# Substitutions in a minibinder against a DUF1569 protein

The starting design was a 77-residue helical minibinder set against a DUF1569 domain-containing protein from the Bacteroidota/Chlorobiota group. All structures and binding effects below were computed, and none were measured.

Target sequence: MSGGATGFFHYHFSDRNNAKRVLNFSNLQEALNELDKIEKAAELQIAGDWSLYQNLIHCTQSIEFSLLGYPENKPKLFQNTIGKLVFHKFEGQGYMRHNRNEPIPKAPEIIKNGDIKEAFTKLRKTISDFEKFQGNLAPHFAYGVLTKAEYTKAHAFHLADHFSAMDYKI

Starting binder: MRRFRARIIRALRKLADRFSGVGDPEVREQFRELLDALERFENDDDDGSDESIERLFERFERLEDAFERYRRRKRRR

Modelled complex:
């Protein structure tokens, strides 16, 4: 049974059909501002198979792993070739697209429904921890070694892509 | 976009090279299919099509999957 190898290769570089809105972040403060709006929203609608809880915890995991290390990395040759090329394409265009409901390889499974307030608190804290962190960041599982500035963009792009699947009324 | 295309082609050829010596029929077929797709991509006038790039990644994934099936067959011995 061949599973799980495919997530990175299912990029839809130009297809935004299942996003509910256009959302681009240049920094993590813009992501935090949007997170506040999402938490306060009435009538939240989310495209795709993941619940709000799953999206929040997944985003939290992604950032936590940048501090602690990813459970499984692509081979270094992949990271240094395809990974870097794709990251720099995203950096140049100012956003990413990816398979938003693909879990991080070998990450802990995320339950469908959990404590939403706790999930928002965790994601905010995790973004803050990343912003304050001055040590050596772990290699990104697909992009490989990134500077703090590059990783900040990678996280901002990733949050924007997930949040773009969400829409709401205030 | 021309530089990105050339770099993607070189990267995929480099990544695929580790499969070039595998004698398994399925792996050989998928390797040939990937090389054919890379040639079509090199010759395509439609620069920057994300759909075309996505097809190359799908072909490379099929090659990887074929190799994993081959490895599992060898491991069972």
């Amino acid at each position: 049974m061949s599973g799980g190898a495919t997530g990175f290769f299912h990029y839809h570089f130009s297809d935004r059909n299942n996003a509910k809105r256009v959302l681009n972040f240049s920094n993590l403060q813009e992501a935090l501002n949007e997170l506040d709006k999402i938490e306060k929203a009435a009538e939240l609608q989310i495209a795709g198979d993941w619940s709000l809880y799953q999206n929040l915890i997944h985003c939290t995991q992604s950032i936590e792993f940048s501090l602690l290390g990813y459970p499984e990395n692509k081979p270094k040759l992949f990271q240094n070739t395809i990974g870097k090329l794709v990251f720099h394409k995203f950096e140049g265009q100012g956003y990413m697209r990816h398979n938003r409901n693909e879990p991080i390889p070998k990450a802990p499974e995320i339950i469908k429904n959990g404590d939403i307030k706790e999930a928002f608190t965790k994601l905010r804290k995790t973004i803050s921890d990343f912003e304050k962190f001055q040590g050596n960041l772990a290699p990104h599982f697909a992009y490989g070694v990134l500077t703090k500035a590059e990783y900040t963009k990678a996280h901002a792009f990733h949050l924007a892509d997930h949040f773009s699947a969400m829409d709401y009324k205030i | 976009m021309r530089r990105f295309r050339a770099r993607i082609i070189r990267a995929l050829r480099k990544l695929a090279d580790r499969f070039s010596g595998v004698g398994d029929p399925e792996v050989r077929e998928q390797f040939r299919e990937l090389l054919d797709a890379l040639e079509r991509f090199e010759n395509d006038d439609d620069d920057g099509s994300d759909e075309s790039i996505e097809r190359l990644f799908e072909r490379f994934e099929r090659l990887e999957d074929a190799f994993e099936r081959y490895r599992r067959r060898k491991r069972r011995r």

Binder helix 1 lay along a greasy helical stretch of the target. F4, R7 and I8 met target L85, with F4 also reaching K89, while A11, L12, K14 and L15 covered target L77, F78 and I82. On helix 3, F57 nestled among target F9, F13, I82 and V86, and I53, F60 and E61 touched target F13, F9 and T6, respectively.

Each mutant was built on and compared with the reference, meaning the best design up to that point. Substitutions always refer to binder residues.

## F4M+E61R

F4M+E61R was evaluated for binding, and the prediction was unfavorable. F4 had rested on target L85 and K89, and E61 on target T6. The mutant had no reliable pose, so I could not separate the loss of the aromatic ring from the charge reversal.

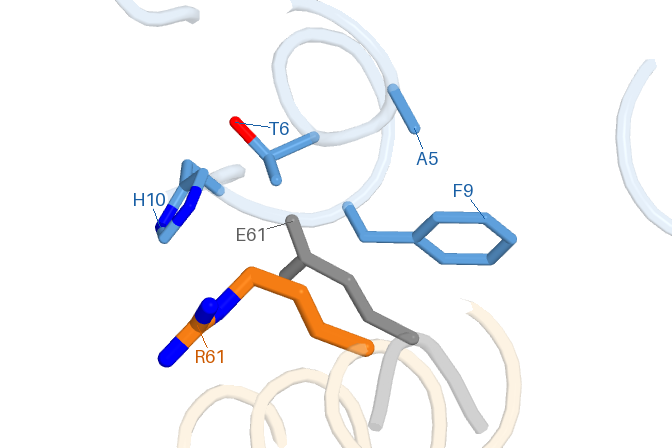
E61R overlaid on the earlier pose near target A5, T6, F9 and H10, with the old side chain gray, the new one orange and target residues blue. These views use one predicted model apiece and draw its polar contacts as dashes; the discussion ignores those that don't recur across predictions.

## I53V+F57K

I53V+F57K weakened predicted affinity, and no convincing placement emerged. Valine shortened the side chain touching target F13, while lysine put a charge where F57 had met target F9, F13, I82 and V86. Burying that charge was the likelier problem, though it was not tested alone.

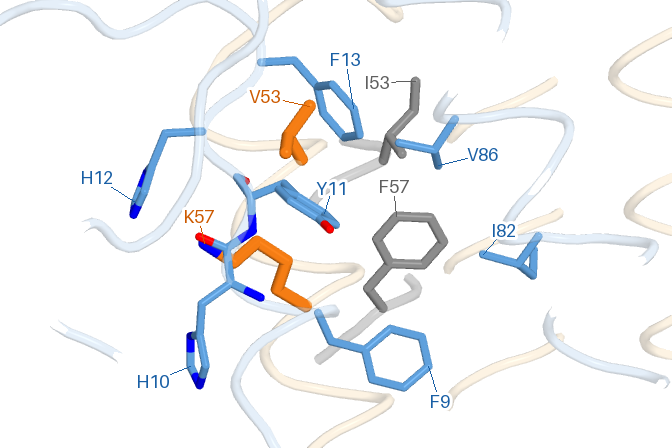
I53V+F57K overlaid on the earlier pose near target F9, F13, I82 and V86.

## R2D+E61D

In silico, R2D+E61D raised affinity, and it became the reference. Position 2 had no consistent contact either way. Where E61 had only leaned on target T6, the shorter D61 touched G4 and T6 and hydrogen-bonded to T6 and the backbone of A5 and T6. Binder E54 gained a salt bridge to target R16, while F60 left target F9. The new hydrogen bonds plausibly helped, although R2D may have contributed.

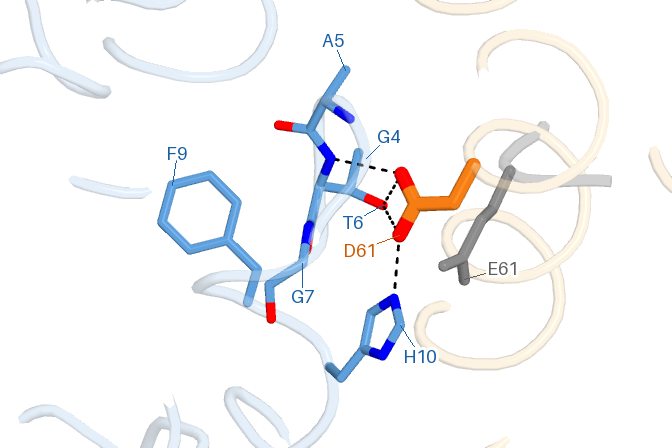
E61D beside target G4, A5, T6 and G7.

## D50K+D61S

The predicted call on D50K+D61S was strongly unfavorable, with no trustworthy pose. D50 had only grazed target F13 and K89, but a lysine there might have repelled K89. Serine also removed the carboxylate that had bonded around target T6.

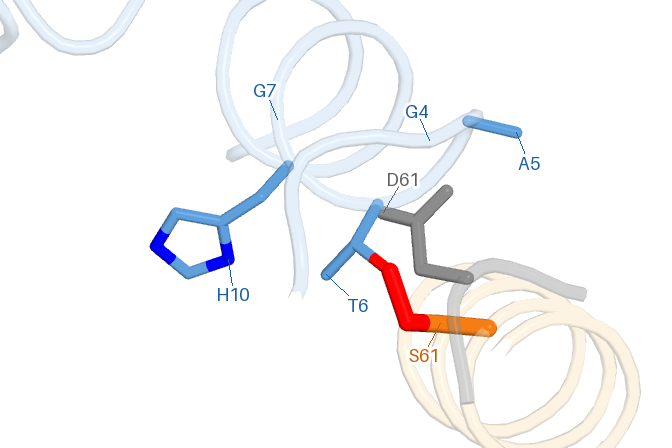
D61S near target G4, A5, T6 and G7.

## E54A

E54A improved predicted affinity and was carried forward. On helix 3, E54 had touched target H10 and Y11 and formed the salt bridge with R16. Alanine made no lasting contact, and binder F60 also lost target A5. These losses did not explain the gain; perhaps the glutamate cost more to desolvate than its bridge repaid.

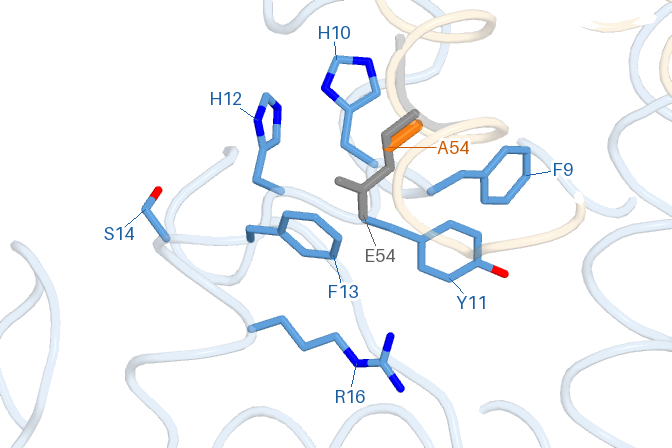
E54A near target H10, Y11 and R16.

## E64Y

In the model, E64Y lowered affinity. E64 had touched target A5, whereas tyrosine reached P75 and the binder shifted. Helix 3 picked up contacts with target F9, but binder A11 and K14 came off target I82 and L77. The bulky ring apparently gained its contact at the expense of helix 1.

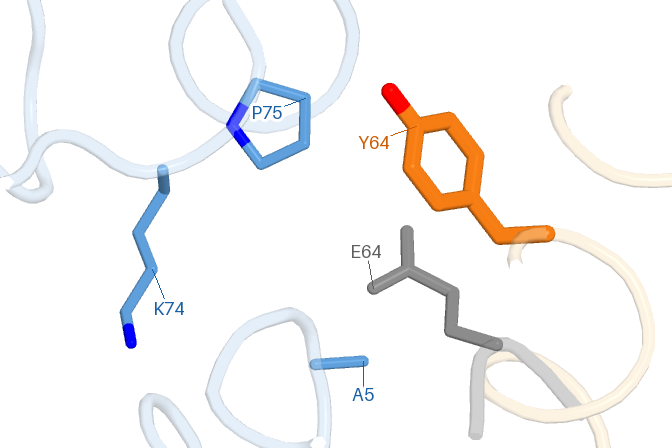
E64Y among target A5, K74 and P75.

## E58Y+D61K

E58Y+D61K drew an unfavorable binding prediction. Y58 settled against target H10, which E58 had only brushed. K61, however, touched just target G7, giving up the aspartate's hydrogen bonds around T6 and G7, and binder F57 lost T6. Those losses probably outweighed the added ring contact.

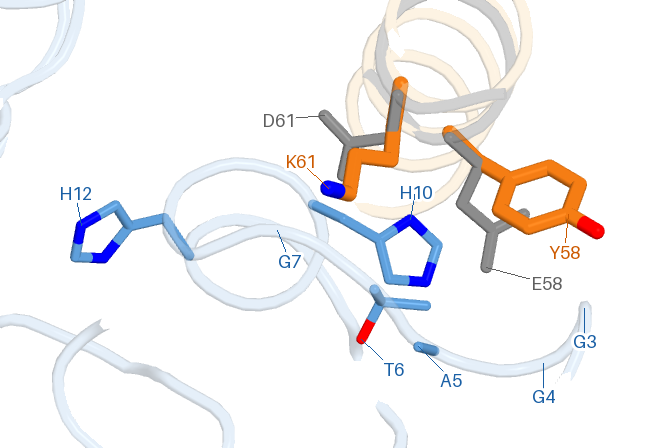
E58Y+D61K near target G4, T6, G7 and H10.

## I53V+E64Q

I53V+E64Q reduced predicted affinity. V53 touched target F13, which I53 no longer did consistently in this reference, and binder E58 gained a hydrogen bond to target H10. Q64 lost the glutamate's charge and its contact with target A5. The contacts gave no clear explanation.

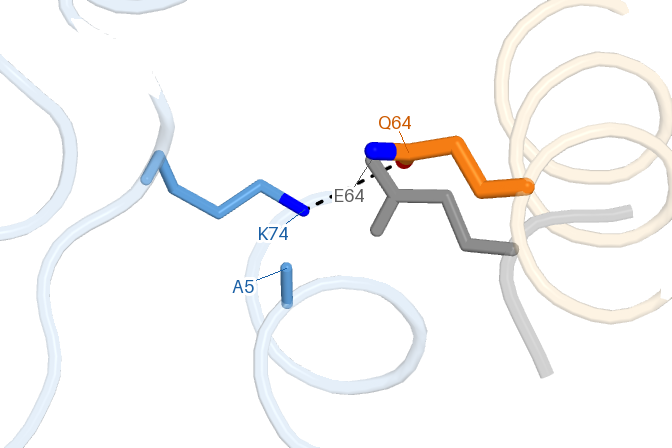
E64Q near target A5 and K74.

## R55Y+E58R

R55Y+E58R was expected to raise affinity and became the reference. Neither new helix 3 side chain held a consistent contact, and E58's faint ones with target T6 and H10 disappeared. Binder I8 did gain target I82, so better seating of helix 1 was a possible indirect cause.

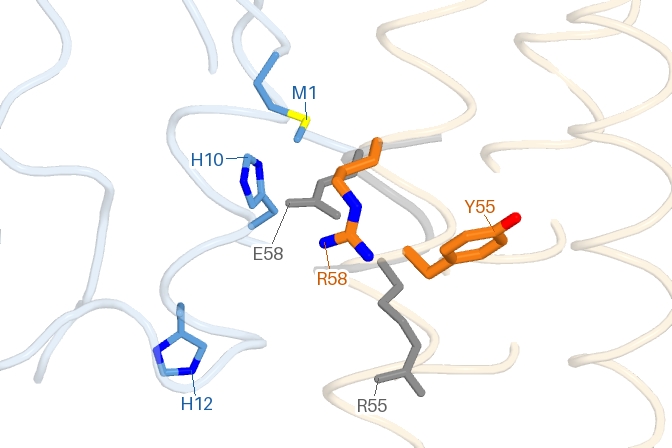
R55Y+E58R near target M1, H10 and H12.

## L12M+F57I

The computed verdict on L12M+F57I was favorable, and both substitutions were kept. M12 stayed on target I82, as leucine had. F57 had spanned target T6, F9, H10, F13, I82 and V86, whereas the smaller, branched I57 sat on F78 and I82.

The pose shifted, and binder L15 left target I82. Binder D50 moved off target F13 to form a salt bridge with K89, a hydrogen bond with Q93 and a contact with R97. This arrangement may have paired greasy and polar surfaces better, but neither substitution could be credited alone.

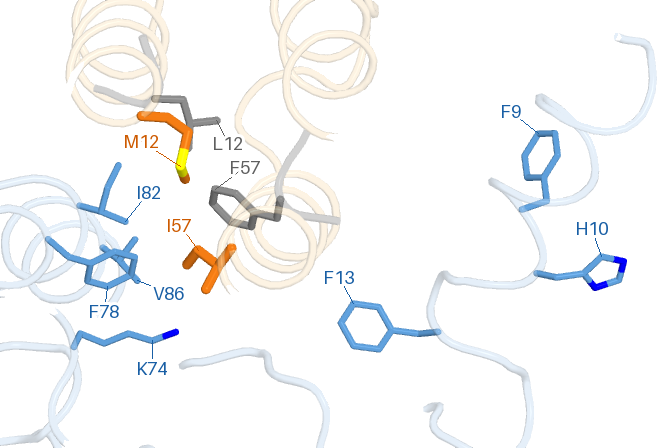
L12M+F57I near target F9, F13, F78, I82 and V86.

## A11L+L56I

A11L+L56I sharply weakened predicted affinity. L11 added target L85 to alanine's contacts with T81 and I82, and I56 newly reached I82. But the binder moved: I8 and M12 lost target I82, and R7 traded target L85 for H88. My reading was that extra bulk disrupted an already snug fit.

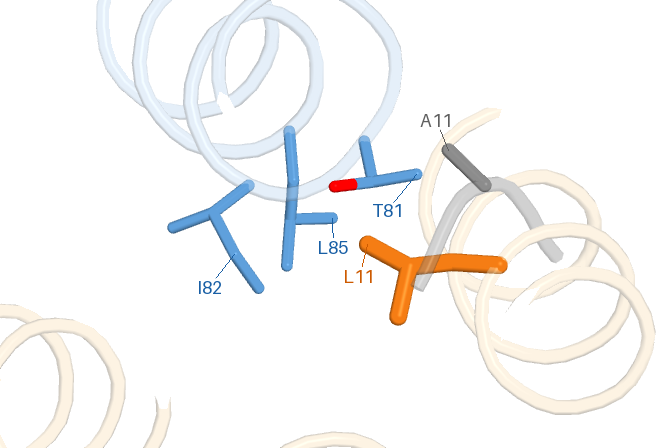
A11L beside target T81, I82 and L85, with the old binder overlaid on the new pose.

## I57R

In silico, I57R lowered affinity greatly and left no reliable pose. Isoleucine had lain against target F78 and I82, a nonpolar surface with little to offer a charged guanidinium group. This single substitution, consistent with the earlier lysine mutant, suggested that position 57 needed to stay hydrophobic.

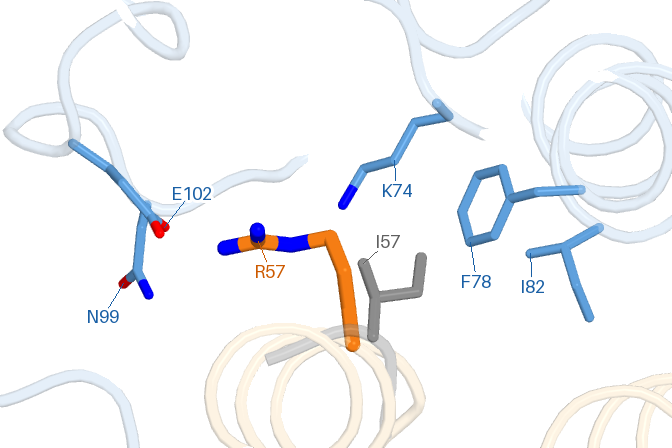
I57R overlaid on the earlier pose near target K74, F78 and I82.

## R40E+E51I

For R40E+E51I, the predicted effect on binding was unfavorable. Position 40, on helix 2, made no stable contact either way. E51 had rested on target F13, but isoleucine did not, despite being greasier. Binder D50 gained target F90 while E64 lost target P75, so the cost may have come from the lost packing or the altered charges.

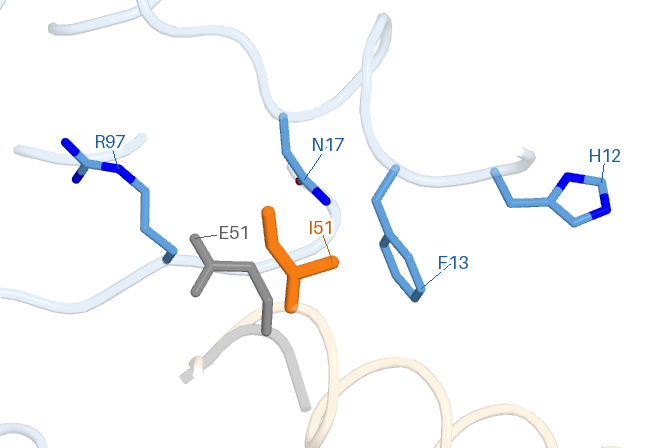
E51I near target H12, F13 and R97.

## Y55T+D61E

Y55T+D61E cut predicted affinity substantially. By then, Y55 lay on target Y11, and D61 formed a salt bridge with target K74 despite sitting near the like-charged E102. Threonine lost the aromatic contact, while E61 kept the bridge and touched target T6. The pose shifted, taking binder D50 off target R97 and E64 off P75. Keeping the charge at 61 was evidently insufficient in this pairing.

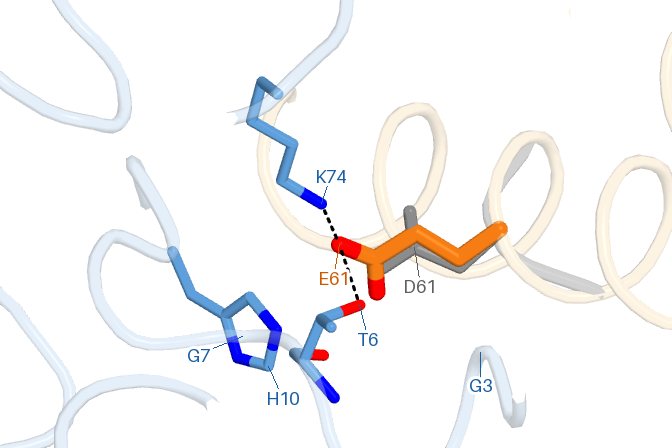
D61E near target T6, G7 and K74, with the old binder overlaid on the new pose.

## A11K+E51T

Modelling indicated much lower affinity for A11K+E51T, with no credible placement. Lysine put a long, charged side chain where alanine had fitted against target T81 and I82, and threonine replaced the glutamate lying on target F13. Crowding at 11 would fit the leucine result too, though both mutants carried a second substitution.

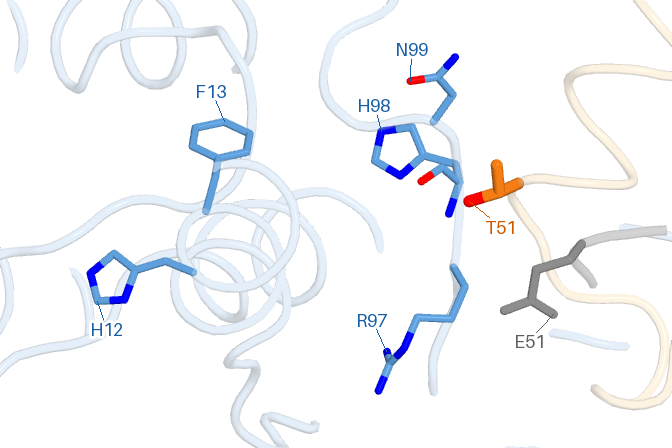
E51T near target H12, F13 and R97.

## L15K+D61L

The binding forecast for L15K+D61L was strongly unfavorable, and the pose was undetermined. Each substitution inverted the local chemistry. Lysine brought charge to the leucine's site on target L77 and F78, while leucine removed the acid paired with target K74. Either could have been responsible.

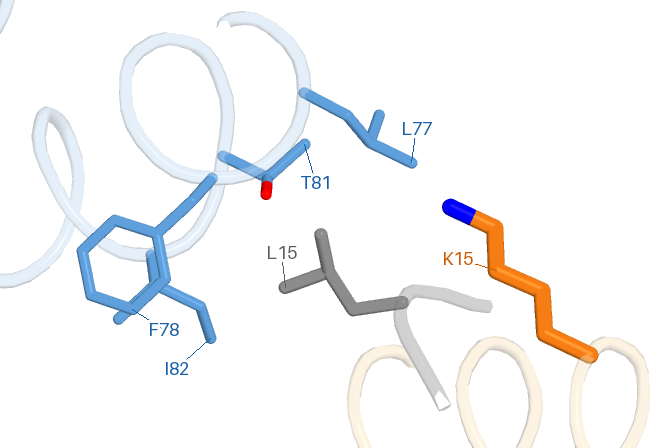
L15K overlaid on the earlier pose near target L77, F78, T81 and I82.

## R58H+E64V

R58H+E64V weakened predicted affinity by a wide margin. R58 had skimmed target N99, H58 skimmed F9 instead, and V64 kept the contact with target P75. The binder shifted, but these small contact changes did not account for so large a drop.

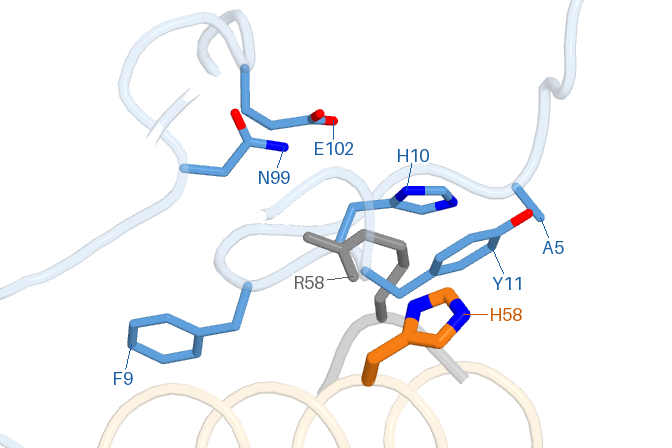
R58H near target F9, H10 and N99.

## The final design

The best design was the L12M+F57I mutant, carrying R2D+L12M+E54A+R55Y+F57I+E58R+E61D relative to the start. Its predicted binding was far better than the starting design's, and its interface was modelled with confidence.

Final binder: MDRFRARIIRAMRKLADRFSGVGDPEVREQFRELLDALERFENDDDDGSDESIAYLIRRFDRLEDAFERYRRRKRRR

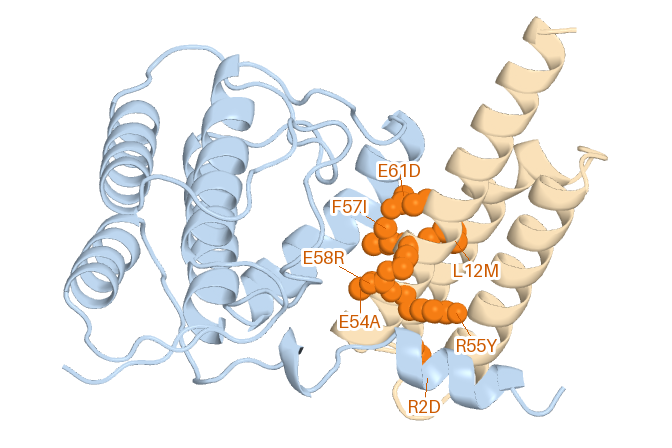
The final complex, with the target pale blue, the binder pale orange and side chains that differ from the start shown as orange spheres.

## What the target wanted

The predictions favored a nonpolar core against target L77, F78, I82 and L85. Binder F4, I8, M12 and L15 supplied it from helix 1, flanked by R7 and K14, with I57 and F60 joining from helix 3. Position 57 had the clearest need for a hydrophobic side chain, and position 11 appeared to suit a small one.

Around that core, the models favored aspartate at binder 50, facing target K89, Q93 and R97, and at 61, facing target K74. Binder Y55 on target Y11, E51 on F13 and E64 on P75 rounded out the rim, and every mutant replacing one of these fared worse, although most had a second substitution. Alanine was preferred over glutamate at 54.

The predictions argued against positive charge at binder 11, 15 and 57, extra bulk at 11, and replacing the aspartates at 50 and 61. They also discouraged chasing an extra contact at the cost of unseating helix 1 from the target's hydrophobic stretch.